The target is a dinitrogenase iron-molybdenum cofactor biosynthesis domain-containing protein from a Cyclobacteriaceae bacterium.

Target sequence: MKIAITSQNQRTVSGHAGRATRFVVFEVENGNVQSKSLIEVDKENTLHEFFHNPRVPGKMHPALEVDVMVTGSMGPGFVHHMAEFGIEPVMTDETDLDMVVQKYVDGTLNRLQPSAHHHHDHHH

Starting binder: PSPLAQYTEEDASAITEEVLAEVRELGKGMPKEEVKQIERRVYFAGFLLGHAIREAHEEAARAQQ

In silico complex, binder last:
């Protein structure tokens, strides 16, 4: 199973999944991380750009060769595209990449509802 | 007008799901990762078809102005 996490700094979960240029990909087997890799694309080759101009050489975007896409924020259009590729979209407020993977495998990862607007954090 | 304008994006989704069901059936006894890669190619083809249908409808709408 391949879990991609949008992460611009490669240490914490980032938002804006469609405009992300970096994805940290964890390969998980039997609940254990087997490998960790980086997908990095130019700003002209984000998933947003791919979905709006898909005919450019007819190649599948490398971030779509995954089973799960985890991000800090995504919109309903991005969720629709994930469904088009059989990818499970997960929006979370967890920030640590290793904790995302562990909690996803354990079924305890906090899941947020994707929306067009993000509400202010009210606890601070 | 493109001949794709006679179809809907729902038609592309339906064809995609039908092909996926056949791939999963024929793939029984194959390594799961090999079947998954084939499924990803089917999903991609379905996405391109849906996008082409959408473009055909937009073109047809412009021609009616």
């Amino acid at each position: 199973m391949k879990i991609a996490i949008t992460s611009q700094n490669q240490r914490t979960v980032s938002g804006h999944a469609g405009r992300a240029t970096r994805f940290v990909v964890f390969e998980v087997e039997n609940g254990n991380v087997q490998s960790k890799s980086l997908i990095e694309v130019d700003k002209e080759n984000t998933l947003h750009e791919f979905f709006h101009n898909p005919r450019v050489p007819g190649k599948m975007h490398p971030a779509l060769e995954v089973d799960v896409m985890v991000t800090g924020s995504m919109g309903p259009g991005f969720v629709h595209h994930m469904a088009e590729f059989g990818i499970e979209p997960v929006m979370t407020d967890e920030t640590d990449l290793d904790m995302v993977v562990q909690k996803y495998v354990d079924g305890t990862l906090n899941r947020l509802q994707p929306s067009a607007h993000h509400h202010h954090d009210h606890h601070h | 007008p493109s001949p794709l304008a006679q179809y809907t994006e729902e038609d592309a989704s339906a064809i995609t799901e039908e092909v996926l069901a056949e791939v999963r059936e024929l793939g029984k006894g194959m390594p799961k990762e090999e079947v998954k890669q084939i499924e990803r190619r089917v999903y991609f083809a379905g996405f391109l078809l849906g996008h082409a249908i959408r473009e055909a409808h937009e073109e047809a709408a412009r021609a009616q102005q």

Every structure and binding effect here is computed, not measured.

How does a design with binder swaps Gln37Asn, Arg40Lys, Phe44Met and Phe47Pro stack up against the incumbent, initially the starting binder? Gln37 grazes target Glu65, Arg40 salt-bridges to Asp67, and the phenylalanines pack on a hydrophobic patch around Phe85.

Result: Far behind in predicted binding, with no reliable pose. Proline may disrupt the binder's second helix, though no swap can be singled out.

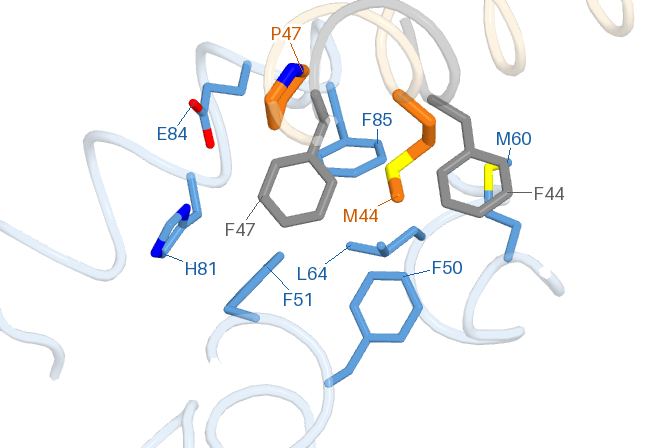
Phe47Pro and Phe44Met on the earlier pose near target Phe50, Phe51 and Phe85, with old side chains gray, new ones orange and target residues blue. In every panel, a dashed line is a polar contact in that particular model; the text goes by what most predictions agree on, which may be fewer bonds.

Does Gln37Glu alone, at that light contact with target Glu65, weaken or strengthen the binder's grip?

Result: It greatly weakens the predicted grip, and placement becomes uncertain. The new negative charge probably repels Glu65.

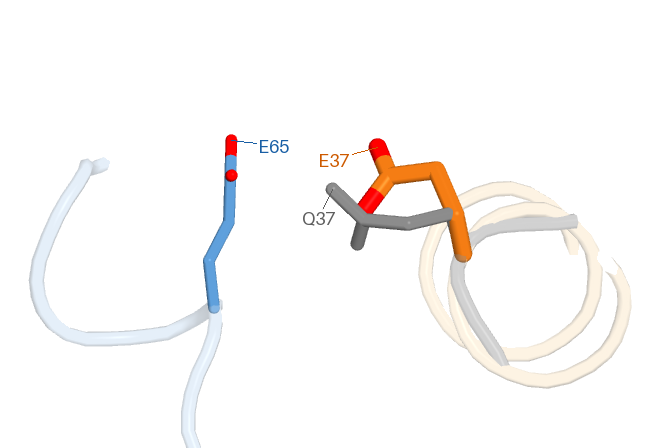
Gln37Glu on the earlier pose beside target Glu65.

Do Arg40Gln, Tyr43Lys, Phe44Asn and Phe47Ile weaken the interaction? Binder Tyr43 rests on target Glu84, Phe85 and Gly86, while the others supply the Asp67 salt bridge and hydrophobic packing.

Result: Yes, severely in the prediction, which finds no convincing pose. Giving up charge pairing and aromatic surface together is the likely cost.

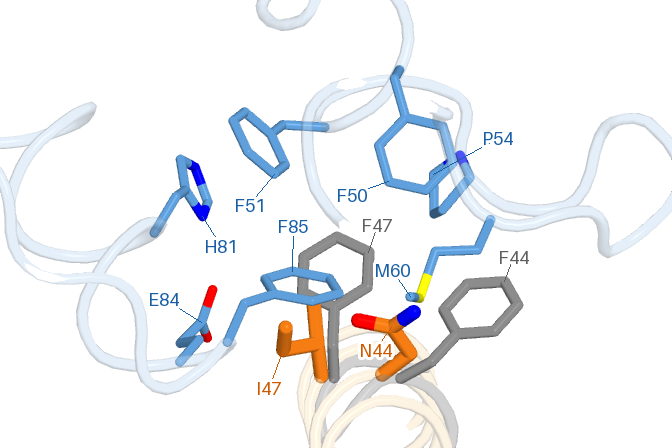
Phe47Ile and Phe44Asn on the earlier pose near target Phe50, Met60 and Phe85.

Which direction does affinity move with Tyr43Arg, replacing the ring that lies against target Glu84, Phe85 and Gly86?

Result: Upward, as predicted, making this the incumbent. Arg43 still packs on Phe85 and Gly86 and hydrogen-bonds to Glu84's backbone, although that bond fades in later models. A long, positive side chain plausibly suits this acidic edge.

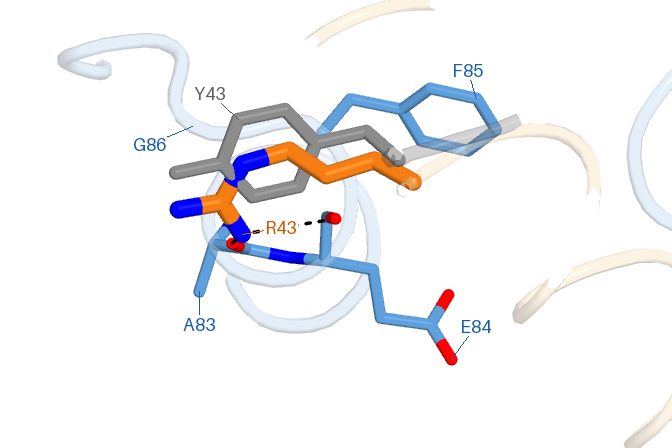
Tyr43Arg beside target Glu84, Phe85 and Gly86.

How does Arg40Tyr with Phe47Trp compare with the incumbent? Binder Arg40 pairs with target Asp67, and Phe47 now sits against Phe50, Phe51, Pro54 and Phe85.

Result: Behind it in modelled binding. Tyr40 hydrogen-bonds to Asp67 and Trp47 to Glu84, but the Asp67 salt bridge from position 40 and Arg43's backbone bond disappear. The new contacts apparently do not repay those losses.

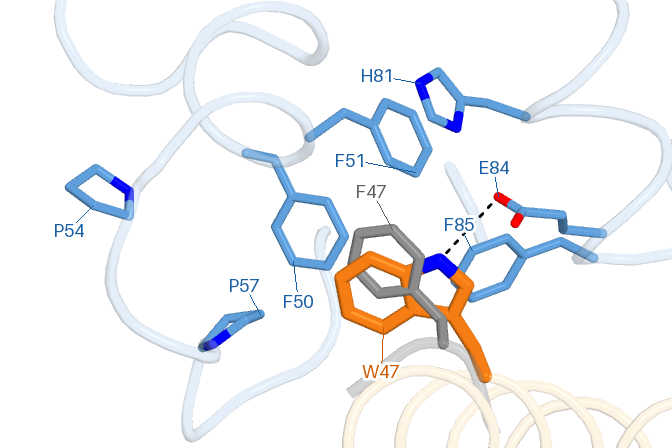
Phe47Trp among target Phe51, Pro57, Glu84 and Phe85.

Do Phe44Leu and Gly50Arg loosen or tighten the grip? Binder Phe44 packs on target Phe50, Lys59, Met60 and Phe85, while Gly50 makes no steady contact.

Result: They tighten the predicted grip, and both carry forward. Leu44 keeps the hydrophobic partners, trading Lys59 for Gly58. Arg50 salt-bridges to Glu84 and hydrogen-bonds to His80. Better fit, the new charge pair or both could be responsible.

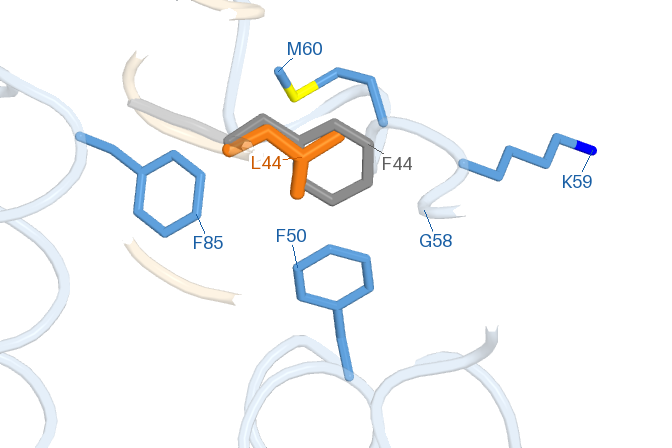
Phe44Leu among target Phe50, Gly58, Met60 and Phe85.

Is the interaction weakened by Arg40Gly, Arg41Ser, Arg43Gln and Phe47Leu? These binder arginines respectively pair with target Asp67, brush Met60 and lie on Phe85 and Gly86; Phe47 meets the aromatic patch.

Result: Yes, the computed interaction is far weaker, with no dependable pose. Stripping positive charge near an acidic surface while shrinking Phe47 probably removes too much.

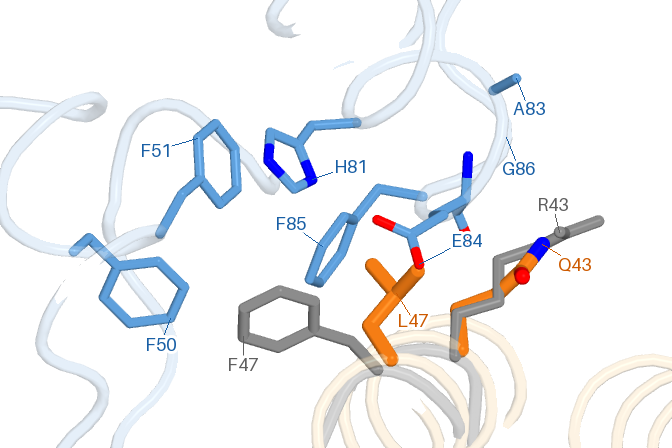
Phe47Leu and Arg43Gln on the earlier pose near target Phe51, Glu84 and Phe85.

Where does affinity go with Phe47Ile alone, changing the residue that contacts target Phe50, Phe51, Pro54 and Phe85?

Result: Sharply downward in the prediction, and the binder has no clear placement. Isoleucine is hydrophobic too, so the ring's flat shape and reach seem to matter among the target's phenylalanines.

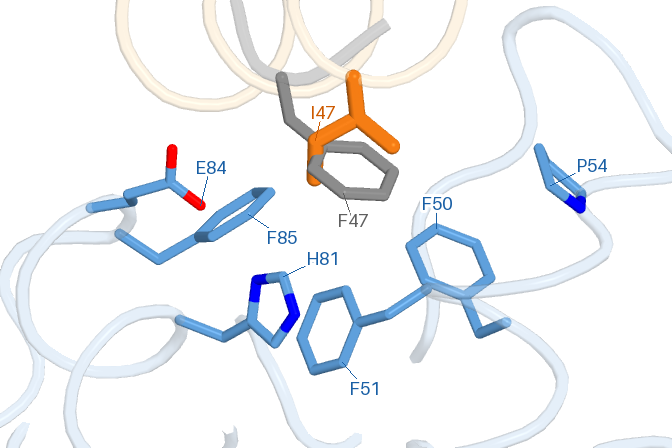
Phe47Ile among target Phe50, Phe51, Pro54 and Phe85.

How does Arg50Lys stack up, given that binder Arg50 engages target His80 and Glu84?

Result: Roughly level in predicted binding, so the incumbent stays. Lys50 keeps the Glu84 salt bridge without the His80 hydrogen bond, suggesting that charge is the more useful feature.

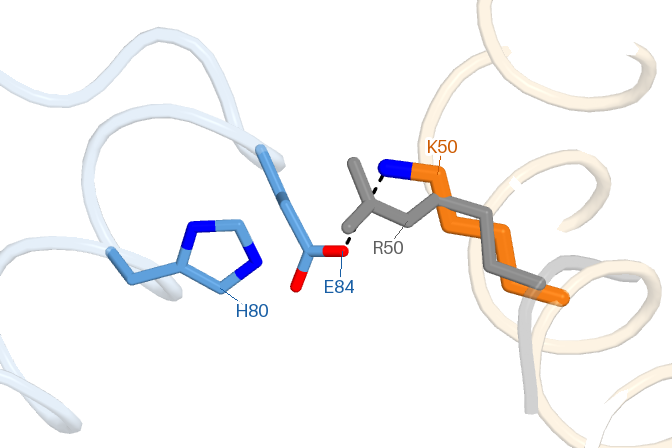
Arg50Lys beside target His80 and Glu84.

What do Arg40His, Arg43Met, Phe47Val and His51Ser do to the grip? The original binder residues respectively contact target Asp67, Gly86, the aromatic patch and Pro54.

Result: They weaken the modelled grip greatly, leaving no trustworthy pose. Valine may fail as isoleucine does at 47, but the other swaps could also contribute.

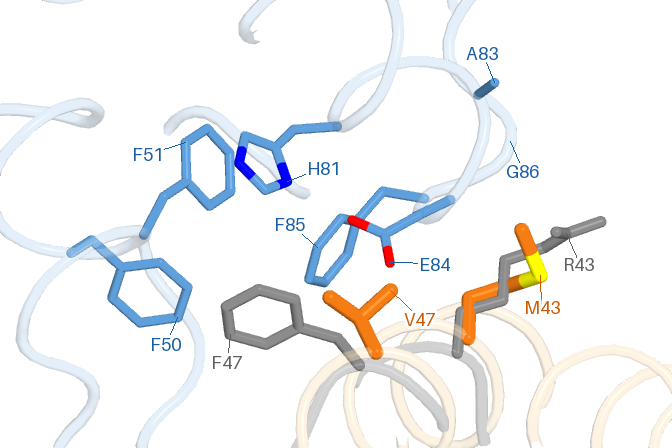
Phe47Val and Arg43Met on the earlier pose near target Phe51, Phe85 and Gly86.

Do Arg43Tyr and Leu44Phe, which restore starting residues, weaken the interaction? Binder Arg43 lies on target Phe85 and Gly86, and Leu44 on Phe50, Gly58, Met60 and Phe85.

Result: Yes, the predicted loss is large. Tyr43 adds packing on Glu84 and Phe44 on Lys59, while binder Leu48 loses Pro54. These contacts explain little, though losing the charge at 43 may contribute.

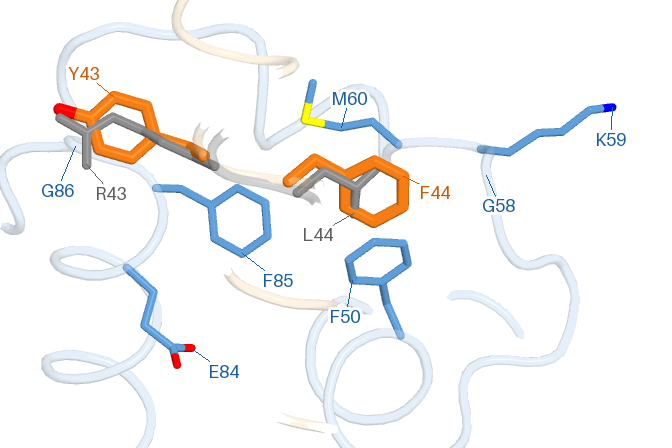
Leu44Phe and Arg43Tyr near target Phe50, Met60, Glu84 and Phe85.

Which way does affinity move with Ser2Asn, Tyr7Phe, Arg41Gln and Arg43Tyr? Binder Ser2 and Tyr7 have no steady target contact, Arg41 grazes target Met60, and Arg43 rests on Phe85 and Gly86.

Result: Downward, by the prediction. Asn2 and Phe7 stay out of contact, Gln41 brushes Gly58, and Tyr43 again packs on Glu84. Tyr43 is the likeliest cause, since arginine beats it when swapped alone.

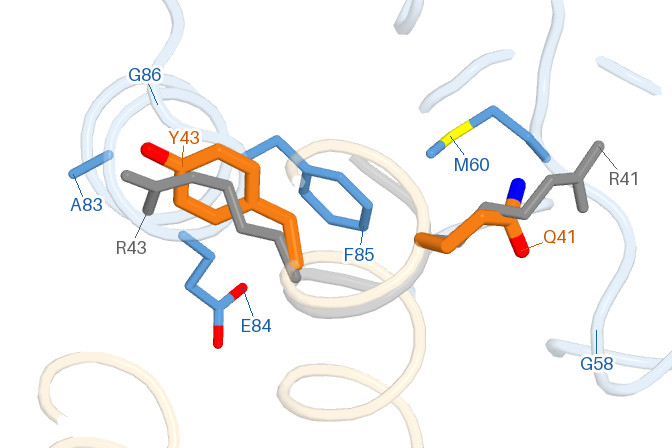
Arg43Tyr and Arg41Gln near target Gly58, Met60, Glu84 and Phe85.

How do Gln37Asn, Arg41Trp, Phe47Met and Leu48Tyr fare against the incumbent? Binder Gln37 and Arg41 skim target Glu65 and Met60, Phe47 fills the aromatic patch, and Leu48 touches Pro54.

Result: Far behind in computed binding. Trp41 and Tyr48 gain contacts along the target loop from Val56 to Met60, but Met47 misses Pro54 and binder Arg50 loses His80. Extra loop contact perhaps cannot replace the ring at 47.

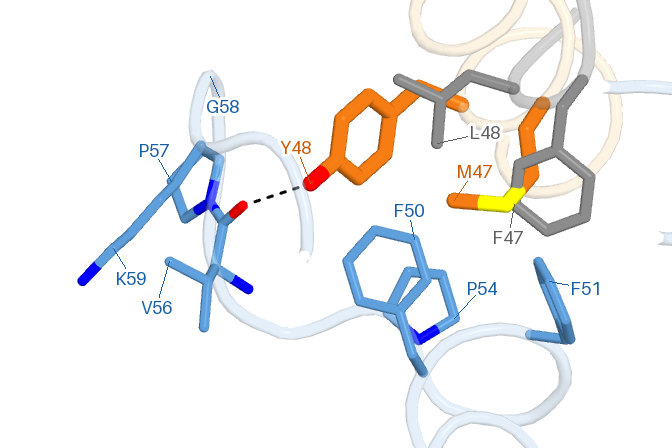
Phe47Met and Leu48Tyr near target Phe51, Pro54, Val56 and Pro57.

Does Arg40Ile, replacing a residue that packs on target Glu65 and pairs with Asp67, weaken or strengthen the grip?

Result: It weakens the predicted grip. Ile40 packs on Met60 and Glu65 but cannot form the salt bridge, which appears more valuable here than hydrophobic contact.

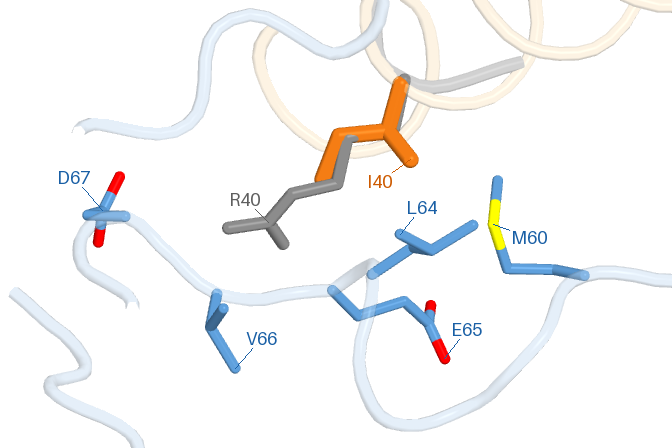
Arg40Ile near target Met60, Glu65 and Asp67.

Do Leu44Trp and Arg50Met weaken the interaction? Binder Leu44 sits among target Phe50, Gly58, Met60 and Phe85, and Arg50 engages His80 and Glu84.

Result: Yes, by a wide predicted margin. Trp44 loses Gly58, and Met50 only grazes Glu84. Excess bulk, the missing salt bridge or both may be to blame.

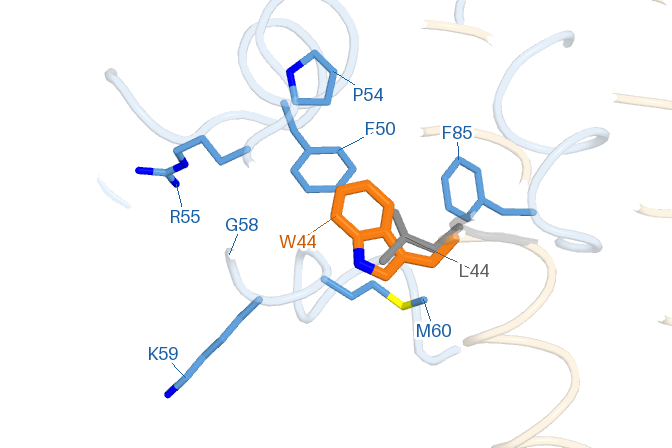
Leu44Trp among target Phe50, Gly58, Met60 and Phe85.

Which direction does affinity take with Thr8Ser, Thr16Glu, Glu39Lys and Arg41Glu? Binder Arg41 brushes target Met60, and the others make no steady contact.

Result: Upward in the prediction, and all are kept. Glu16 grazes target Glu84 and Glu41 grazes Met60. Binder Gln37 gains a hydrogen bond to Glu65, while Arg50 loses its bond to His80. Direct contacts hardly explain the gain, so the effect may be indirect.

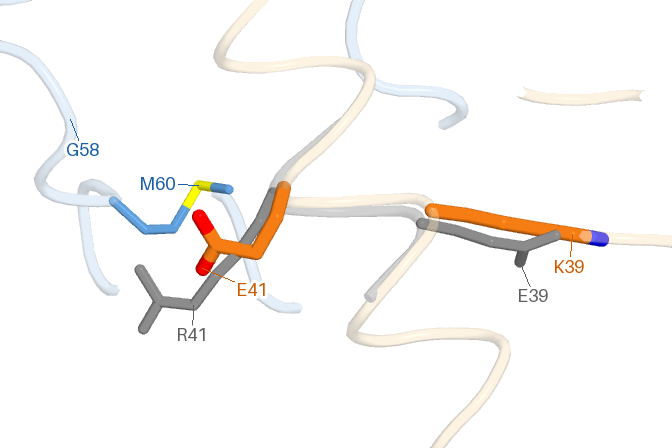
Arg41Glu and Glu39Lys with target Gly58 and Met60.

This design is the overall best, predicted to bind far better than the start and with a confidently modelled interface. It carries Thr8Ser, Thr16Glu, Glu39Lys, Arg41Glu, Tyr43Arg, Phe44Leu and Gly50Arg.

Final binder: PSPLAQYSEEDASAIEEEVLAEVRELGKGMPKEEVKQIKREVRLAGFLLRHAIREAHEEAARAQQ

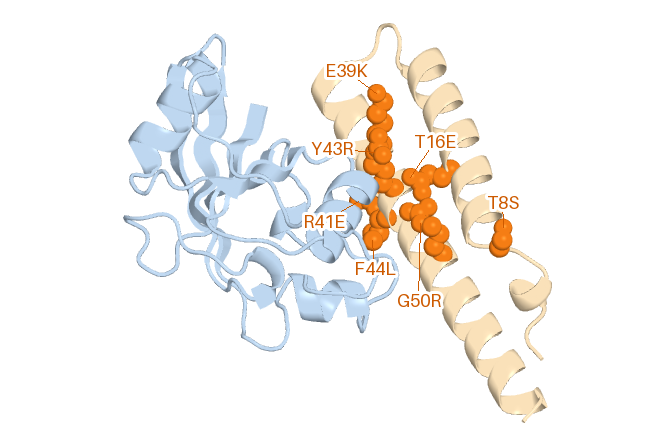
The final complex, with the target pale blue, the binder pale orange and side chains that differ from the start as orange spheres.

What does this target want from a binder? The predictions favor a helix with a hydrophobic center flanked by positive charge. Binder Phe47 and Leu44 cover the target's Phe50, Phe51, Met60 and Phe85, while Leu48 and His51 rest on Pro54. The case for phenylalanine at 47 is strong; leucine at 44 is tested only alongside other swaps.

Around that center, the models favor binder Arg40 pairing with target Asp67, as Lys36 also does, Arg43 beside Phe85 and Gly86, and arginine or lysine at 50 facing Glu84. Neutral Gln37 suits target Glu65. They disfavor glutamate at 37, isoleucine at 47, tyrosine at 43, and giving up the salt bridge at 40 for extra packing.